Student: The target is an acyl-CoA thioesterase from Eubacteriales: MLFETKIKVRYQETDQMGIAHHSVYPIWYEEARTNFIKFCLNISYSEIEKIGILFPLSKLNCKYIKPALYEDILTIHTFLKNISPVKLEFEYKIYKNNELINTGYTEHPFVNKDFKLINLKKQNLELYNIINSAYKN

The starting nanobody, numbered sequentially along its chain, is: EVQLQASGGGLVQAGGSLRLSCAASRSLRNFFSVGWYRQAPGKQRELVASITGNIKTDYPDSVKGRFAISRDNAENTVYLQMNSLKPEDTAVYYCNTRTLTGEEFWGQGTQVTVSS

The predicted pose of the binder on its target:
């Protein structure tokens, strides 16, 4: 399953030359991941937290292929790369004018509010099954 | 608060079709699950169709292959297409939404009556 998020590169995200700083890409991934969860699963991070489940970032990979410039309109394709009972993995592809400029990967273990690892399938079978259905579709 | 308005019920001959509609006062994207339930006189309310996580549809065996749930995000409406109707499908049909945290909202029922 793939979801598209569009962003416009803001002035405050760029350096003196109008080039987006390498550190803003994970923020764009987070926006895209949040949109994926909201629009593909019809849930919010706040709802997941209310049922006692967190999935913090444990691994981040970024590949910078071409720069993004101030006021560029970017399209971020977000994919569920994998799910298991203990973690969730996302992949991101960022395009400018249909040209690939960046790829990303994030890994998110499932934890409780004490940051101890949990098994999502045992904790909330319904939520696990829905995410797994989104992965397989 | 969420308001759900179900409509489209009526009288139909066995073998016929009906389409139920449920208009929501808020975006359907606010709900983890949307669905249709029915209750016949003297019986418990039962699930007829649901969409969970905008992906997974569920149907009991009694209606599988005959009923189809769908949604229209532009019209903020959930539909139930009911084909090959049988007298045992006679019931009041209710639409329902549920958040991930378990909060539920119910519409007013719409009567479906299938004559032999």
């Amino acid at each position: 399953m793939l979801f598209e998020t569009k962003i416009k590169v803001r002035y405050q995200e760029t350096d003196q030359m109008g080039i987006a700083h390498h550190s803003v890409y994970p923020i764009w991934y987070e926006e895209a991941r949040t949109n994926f969860i909201k629009f593909c699963l019809n849930i919010s991070y706040s709802e997941i937290e209310k049922i006692g489940i967190l999935f913090p970032l444990s691994k981040l990979n970024c590949k910078y292929i071409k720069p993004a410039l101030y006021e560029d309109i970017l399209t971020i394709h977000t994919f569920l790369k994998n799910i298991s009972p203990v973690k969730l993995e996302f992949e991101y592809k960022i395009y400018k004018n249909n040209e690939l400029i960046n790829t990303g990967y994030t890994e998110h273990p499932f934890v409780n509010k004490d940051f101890k690892l949990i098994n999502l399938k045992k904790q909330n079978l319904e939520l696990y099954n829905i995410i797994n259905s989104a992965y397989k579709n | 608060e969420v308001q759900l308005q179900a409509s489209g019920g009526g009288l139909v001959q066995a073998g016929g079709s009906l389409r139920l509609s449920c208009a929501a006062s808020r975006s359907l994207r606010n709900f983890f699950s949307v669905g249709w339930y029915r209750q016949a006189p003297g019986k418990q309310r039962e699930l007829v169709a649901s969409i969970t996580g905008n992906i997974k549809t569920d149907y009991p065996d009694s209606v599988k292959g005959r009923f189809a749930i769908s949604r229209d995000n532009a019209e903020n409406t959930v539909y139930l297409q009911m084909n090959s109707l049988k007298p045992e499908d006679t019931a009041v049909y209710y639409c329902n939404t549920r958040t991930l945290t378990g909060e539920e909202f119910w519409g007013q029922g719409t009567q479906v009556t299938v004559s032999s």

Tutor: Every structure and effect on binding here is a computed prediction, not a measurement.

Student: What would you expect p.Arg29Lys/p.Phe32Tyr/p.Asn54Tyr in the binder to do to binding?

Tutor: Probably weaken it greatly. In the starting template's CDR1, Arg29 makes a backbone hydrogen bond to target Lys38 and rests on target Phe39, while Phe32 lies against target Ile43, Glu126 and Ile130. In CDR2, Asn54 hydrogen-bonds to the target's Phe39 backbone. The mutant has no reliable pose, and no single change can be blamed.

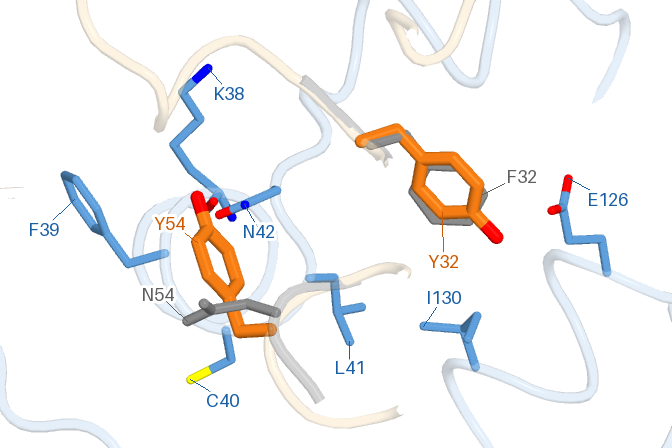
Changes p.Phe32Tyr/p.Asn54Tyr are laid onto the template's pose, with old side chains gray, new ones orange and target residues, including Phe39, Asn42 and Ile130, blue. These views use one predicted model apiece and draw its polar contacts as dashes; the text counts only contacts that most of the models share.

Student: Does p.Arg29Ser make the binder stick better?

Tutor: Yes, it improves predicted binding, and this mutant becomes the template. Serine keeps both the backbone bond to target Lys38 and the contact with target Phe39, so arginine's long side chain appears dispensable. These unchanged contacts don't explain the gain.

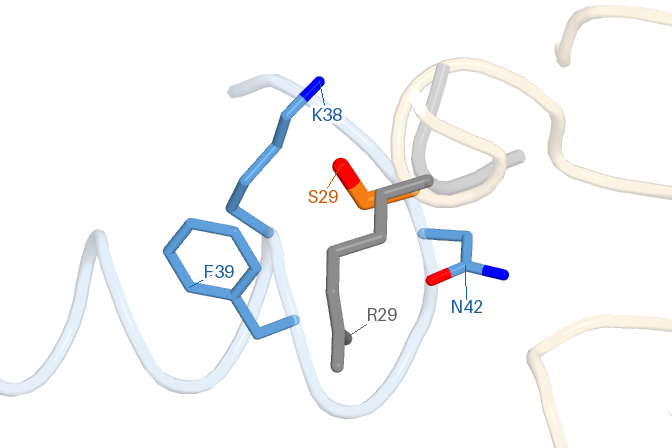
Change p.Arg29Ser is shown beside target Lys38, Phe39 and Asn42.

Student: How would p.Phe32Tyr/p.Ile55Val affect the interaction?

Tutor: It is predicted to weaken it sharply, leaving no dependable pose. Ile55 in CDR2 touches target Met1, Ser133 and Ala134, and valine offers them one carbon fewer. Tyrosine adds a hydroxyl at a largely nonpolar contact. Their effects can't be separated here.

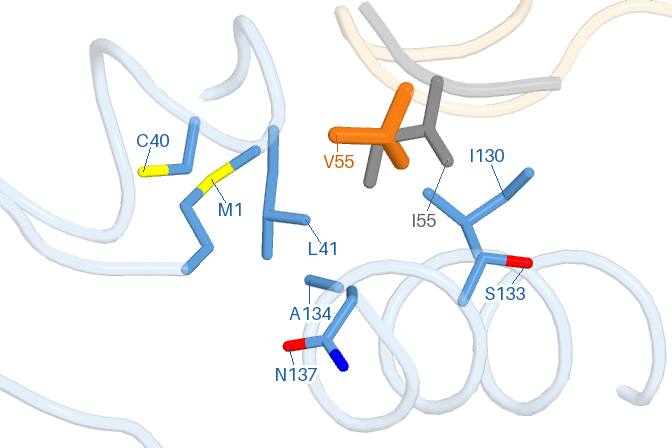
Change p.Ile55Val is shown near target Met1, Ser133 and Ala134.

Student: What should p.Thr101Leu do to binding strength?

Tutor: Probably weaken it. Thr101 in CDR3 lies against target Glu47 and Lys50, whereas the modelled leucine meets target Ile51 instead. That new hydrophobic contact may not repay the loss of the old ones.

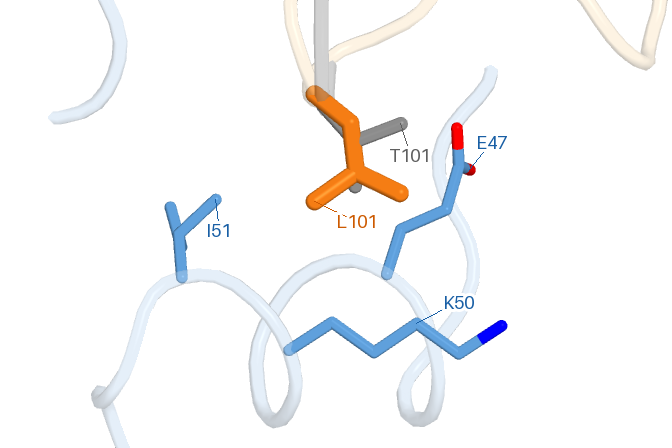
Change p.Thr101Leu is shown with target Glu47, Lys50 and Ile51.

Student: Does p.Lys56Glu help the binder hold on?

Tutor: No, it makes predicted binding far worse. Lys56 in CDR2 leans on target Ile130, presumably through its hydrocarbon stem. Glutamate shortens that stem and reverses the charge, but without a credible pose the cause stays unclear.

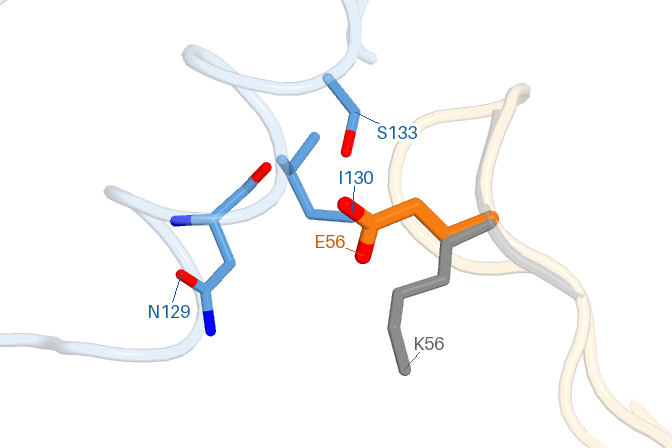
Change p.Lys56Glu is overlaid on the template's pose near target Ile130 and Ser133.

Student: How would p.Ser29Gly/p.Asn30Ser/p.Gly53Phe alter the interaction?

Tutor: It is expected to weaken it severely, and the binder's placement becomes uncertain. Asn30 in CDR1 hydrogen-bonds to target Lys38, which serine might not reach. Gly53 in CDR2 just grazes target Cys40, Leu41 and Ile130, where a ring might not fit. Glycine at 29 could also loosen its loop.

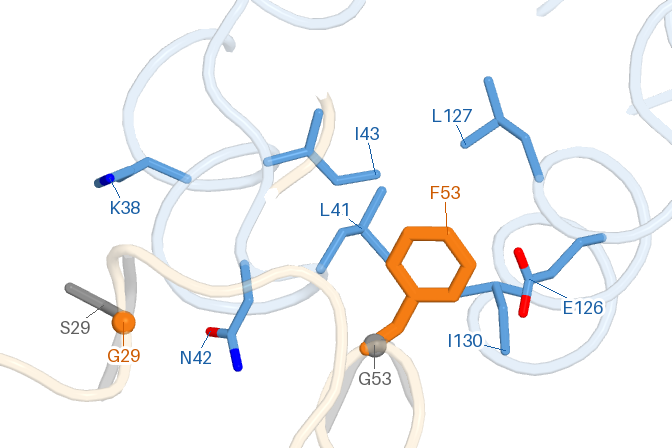
Changes p.Ser29Gly/p.Gly53Phe are overlaid on the template's pose near target Lys38, Leu41 and Ile130.

Student: What do you expect from p.Ser29Gly/p.Arg98Lys?

Tutor: Probably much weaker binding. Arg98 in CDR3 forms a salt bridge with target Glu126, which lysine fails to keep despite its matching charge. Gly29 retains the backbone bond to target Lys38 but leaves target Phe39. Binder Asn30 and Leu100 also let go of target Lys38 and Glu47, respectively. New backbone bonds to target Asn42 and Cys40 apparently don't compensate.

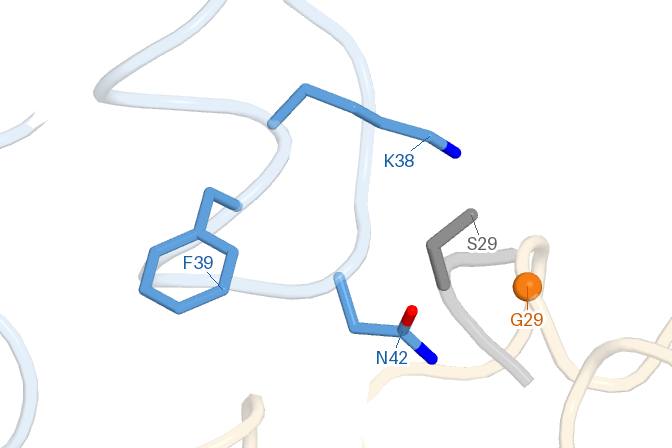
Change p.Ser29Gly is shown with target Lys38, Phe39 and Asn42.

Student: Does p.Ser29Tyr/p.Phe32Tyr make it stick better?

Tutor: No, predicted binding stays roughly where it is, so the template keeps Ser29 and Phe32. Both tyrosines preserve their predecessors' contacts, though binder Leu100 loses its backbone bond to target Glu47. Tyr32 is thus tolerable in this pairing, which cautions against blaming it alone for the earlier losses.

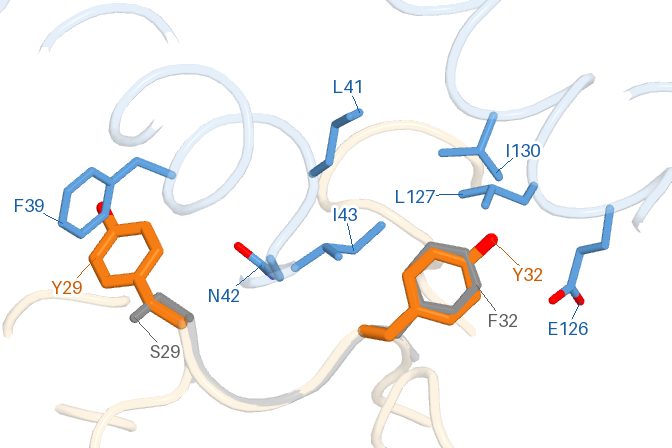
Changes p.Ser29Tyr/p.Phe32Tyr are shown with target Phe39, Ile43, Glu126 and Ile130.

Student: How would p.Asn30Leu/p.Lys56Arg/p.Leu100Tyr affect the interaction?

Tutor: It would weaken it greatly, by prediction, with no trustworthy pose. Binder Leu100 nestles among target Ile43, Glu47, Ile48 and Ile51, a mostly aliphatic patch that may suit tyrosine poorly. Leucine at 30 also lacks a polar group for target Lys38, and arginine brings a broader tip near target Ile130. Any of these could matter.

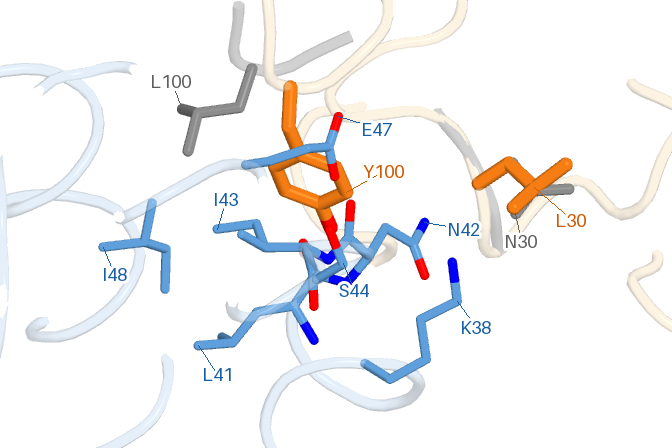
Changes p.Asn30Leu/p.Leu100Tyr are overlaid on the template's pose near target Lys38, Ile43 and Ile48.

Student: What would p.Asn30Pro/p.Arg98Gln/p.Leu100Phe do to binding?

Tutor: Probably weaken it drastically. No convincing pose emerges, so I can only suggest causes: proline constrains CDR1 and has no polar side chain for target Lys38, glutamine cannot form a salt bridge with target Glu126, and phenylalanine brings a rigid ring to the isoleucine patch.

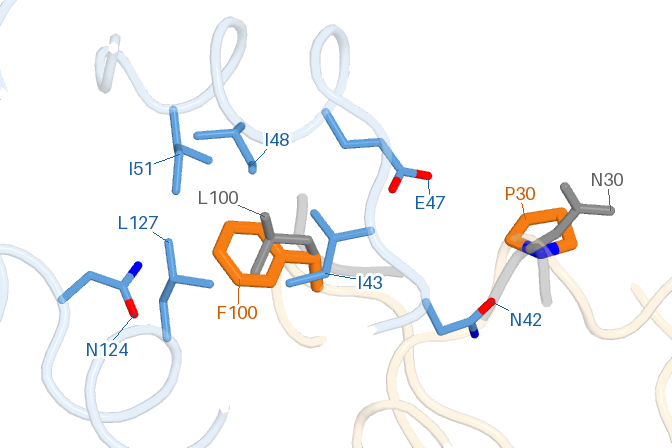
Changes p.Asn30Pro/p.Leu100Phe are shown with target Asn42, Ile43, Ile48 and Ile51.

Student: Does p.Phe32Leu/p.Thr99Val/p.Leu100Gln improve the grip?

Tutor: No, expected binding is much worse, and the binder cannot be placed reliably. Thr99 in CDR3 only brushes target Glu47. Losing the ring at 32 and making 100 polar seem likelier causes, since both cover target Ile43, but neither is tested alone.

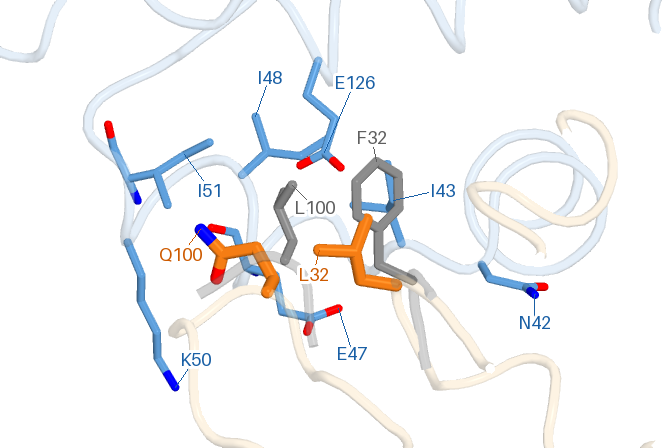
Changes p.Phe32Leu/p.Leu100Gln are overlaid on the template's pose near target Ile43, Ile48 and Glu126.

Student: How would p.Phe32Trp alter the interaction?

Tutor: It is predicted to weaken it greatly. Tryptophan keeps phenylalanine's partners, reaches target Leu41 and Leu127, and hydrogen-bonds to target Glu126. Contacts also appear elsewhere with target Cys40 and Asn42. However, binder Ser29 loses target Lys38 and Phe39, and Leu100 loses its backbone bond to target Glu47. The larger ring seems to gain its contacts by displacing other parts of the interface.

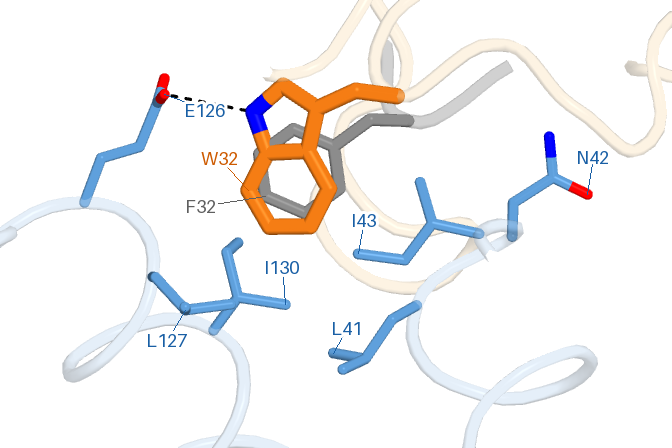
Change p.Phe32Trp is shown among target Leu41, Ile43, Glu126, Leu127 and Ile130.

Student: What do you expect p.Ser29Asp/p.Leu100Thr to do?

Tutor: Probably weaken binding a great deal, leaving the pose unresolved. Aspartate puts a charge beside target Phe39, while threonine is shorter and more polar than the leucine covering the target's isoleucine patch. Either or both could be responsible.

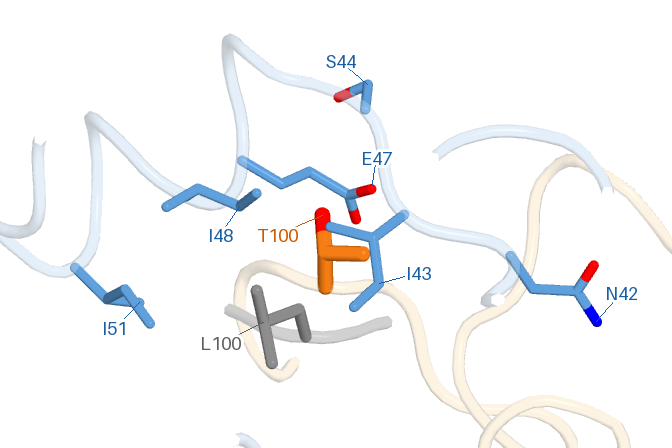
Change p.Leu100Thr is overlaid on the template's pose near target Ile43, Ile48 and Ile51.

Student: Does p.Asn54Asp make the binder stick better?

Tutor: No, predicted binding is far worse, with no clear pose. Binder Asn54 touches target Asn42 and hydrogen-bonds to the backbone of target Phe39. Aspartate has nearly the same shape but is charged and cannot donate that kind of bond, which suggests this spot needs a neutral donor.

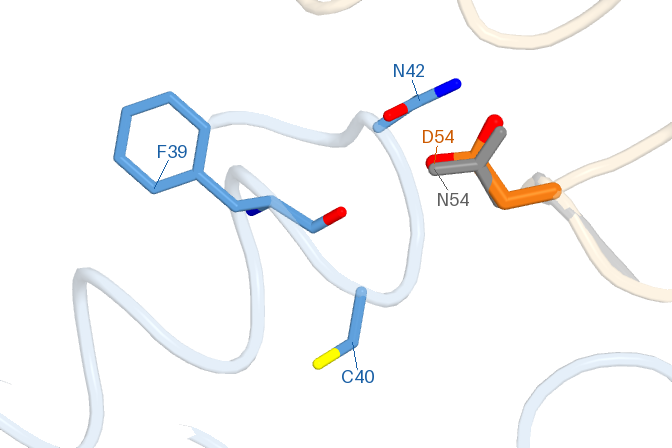
Change p.Asn54Asp is overlaid on the template's pose near target Phe39, Cys40 and Asn42.

Student: How would p.Phe32Asn/p.Arg98Met affect the interaction?

Tutor: It is expected to weaken it severely. Asparagine removes the aromatic surface facing target Ile43 and Ile130, and methionine removes the charge paired with target Glu126. Both losses plausibly matter, though the pose is too uncertain to inspect.

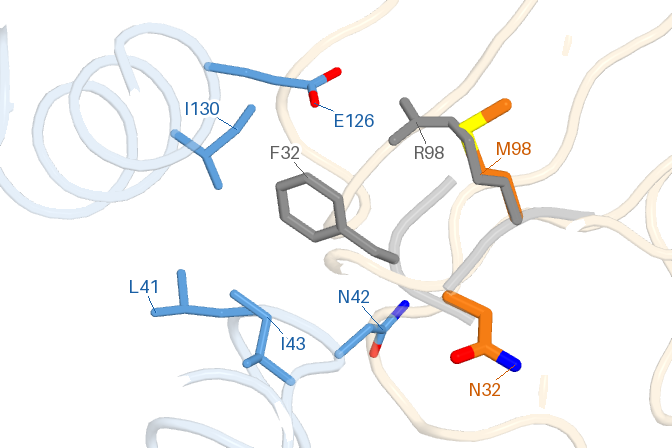
Changes p.Phe32Asn/p.Arg98Met are overlaid on the template's pose near target Ile43, Glu126 and Ile130.

Student: What should p.Ser29Arg/p.Arg98Phe do to binding strength?

Tutor: Probably reduce it sharply, without a reliable pose. Position 29 reverts to the less favored arginine, and phenylalanine cannot form the salt bridge to target Glu126. Since the starting design docks with Arg29, suspicion falls mainly on losing Arg98.

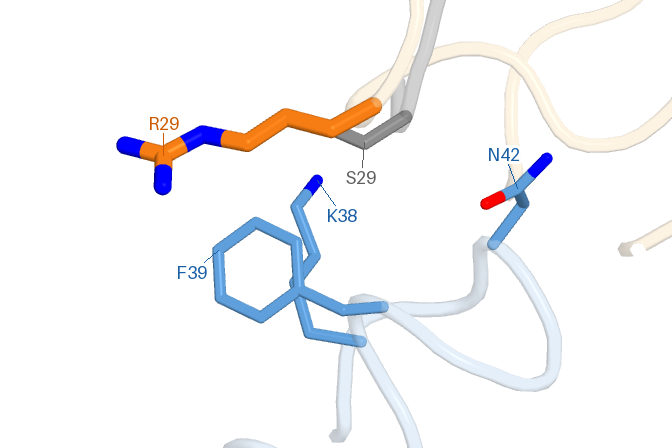
Change p.Ser29Arg is overlaid on the template's pose near target Lys38, Phe39 and Asn42.

Student: Does p.Ser29His/p.Gly102Lys help it hold on?

Tutor: Yes, it improves predicted binding, and both changes enter the template. His29 keeps the contacts with target Lys38 and Phe39, and its polar ring suits a new hydrogen bond to target Asn42. In CDR3, where Gly102 has no consistent partner, lysine forms a salt bridge with target Glu126. Either gain may help, despite Leu100 losing its backbone bond to target Glu47.

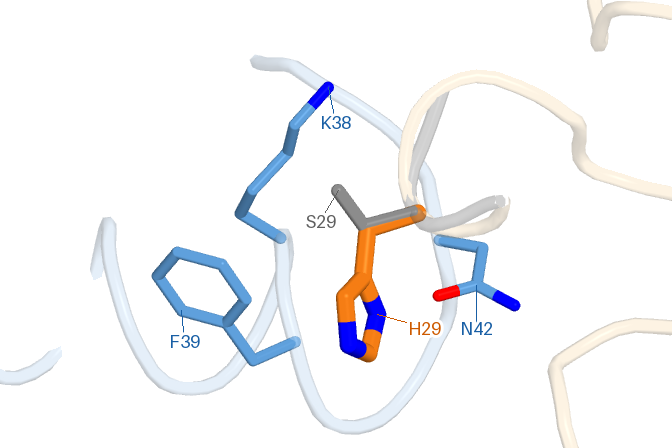
Change p.Ser29His is shown with target Lys38, Phe39 and Asn42.

Student: How would p.Asn30Asp/p.Lys56Glu/p.Thr101Leu alter the interaction?

Tutor: It is predicted to strengthen it, and all three join the template. Asp30 turns the hydrogen bond with target Lys38 into a salt bridge. Glu56 still rests on target Ile130 and adds packing and a hydrogen bond with target Ser133. Leu101 now keeps threonine's partners, target Glu47 and Lys50. Those last two changes each hurt alone in the earlier template, so their value seems to depend on the surrounding sequence. No single change can take the credit.

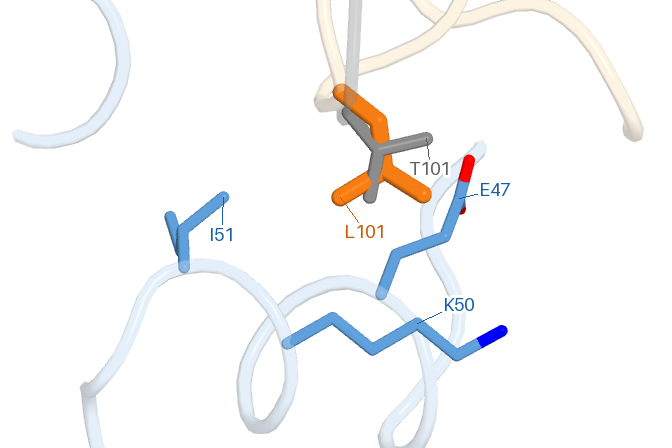
Change p.Thr101Leu is shown beside target Glu47, Lys50 and Ile51.

Student: Which design comes out best overall?

Tutor: The one carrying p.Arg29His/p.Asn30Asp/p.Lys56Glu/p.Thr101Leu/p.Gly102Lys. Its predicted binding is far better than the starting design's, with moderate confidence in the interface. Its sequence is: EVQLQASGGGLVQAGGSLRLSCAASRSLHDFFSVGWYRQAPGKQRELVASITGNIETDYPDSVKGRFAISRDNAENTVYLQMNSLKPEDTAVYYCNTRTLLKEEFWGQGTQVTVSS

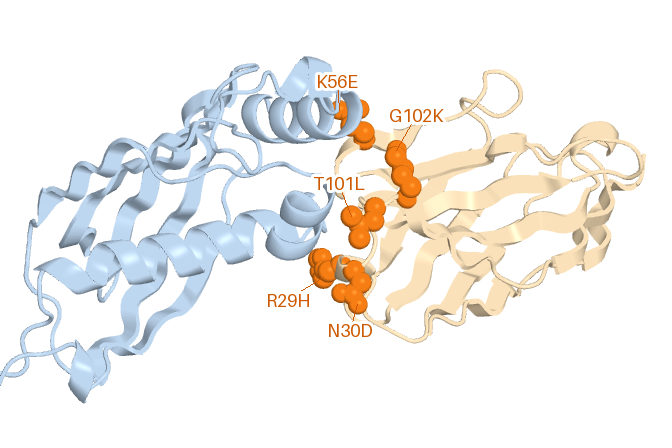
The final complex shows the target in pale blue and the binder in pale orange, with side chains that differ from the start as orange spheres.

Student: What does this target want from a binder?

Tutor: The predictions favor closely fitting hydrophobic side chains: Phe32 against target Ile43 and Ile130, Leu100 among target Ile43, Ile48 and Ile51, and Ile55 by target Met1 and Ala134. Around these they favor specific polar partners, chiefly Arg98 for target Glu126 and neutral Asn54 for the target's Phe39 backbone.

Binder position 29 accepts several side chains, with the better designs keeping its hold on target Lys38 and Phe39, and histidine also reaching target Asn42. Asp30, facing target Lys38, is favored together with Glu56 and Leu101. Lys102's role is less certain, as its salt bridge is not among the final contacts.

The predictions argue against tryptophan at 32, aspartate at 54, and introducing Glu56 or Leu101 in isolation. Every mutant replacing Arg98 or Leu100 also fares far worse, though always alongside other changes, so both are safest kept.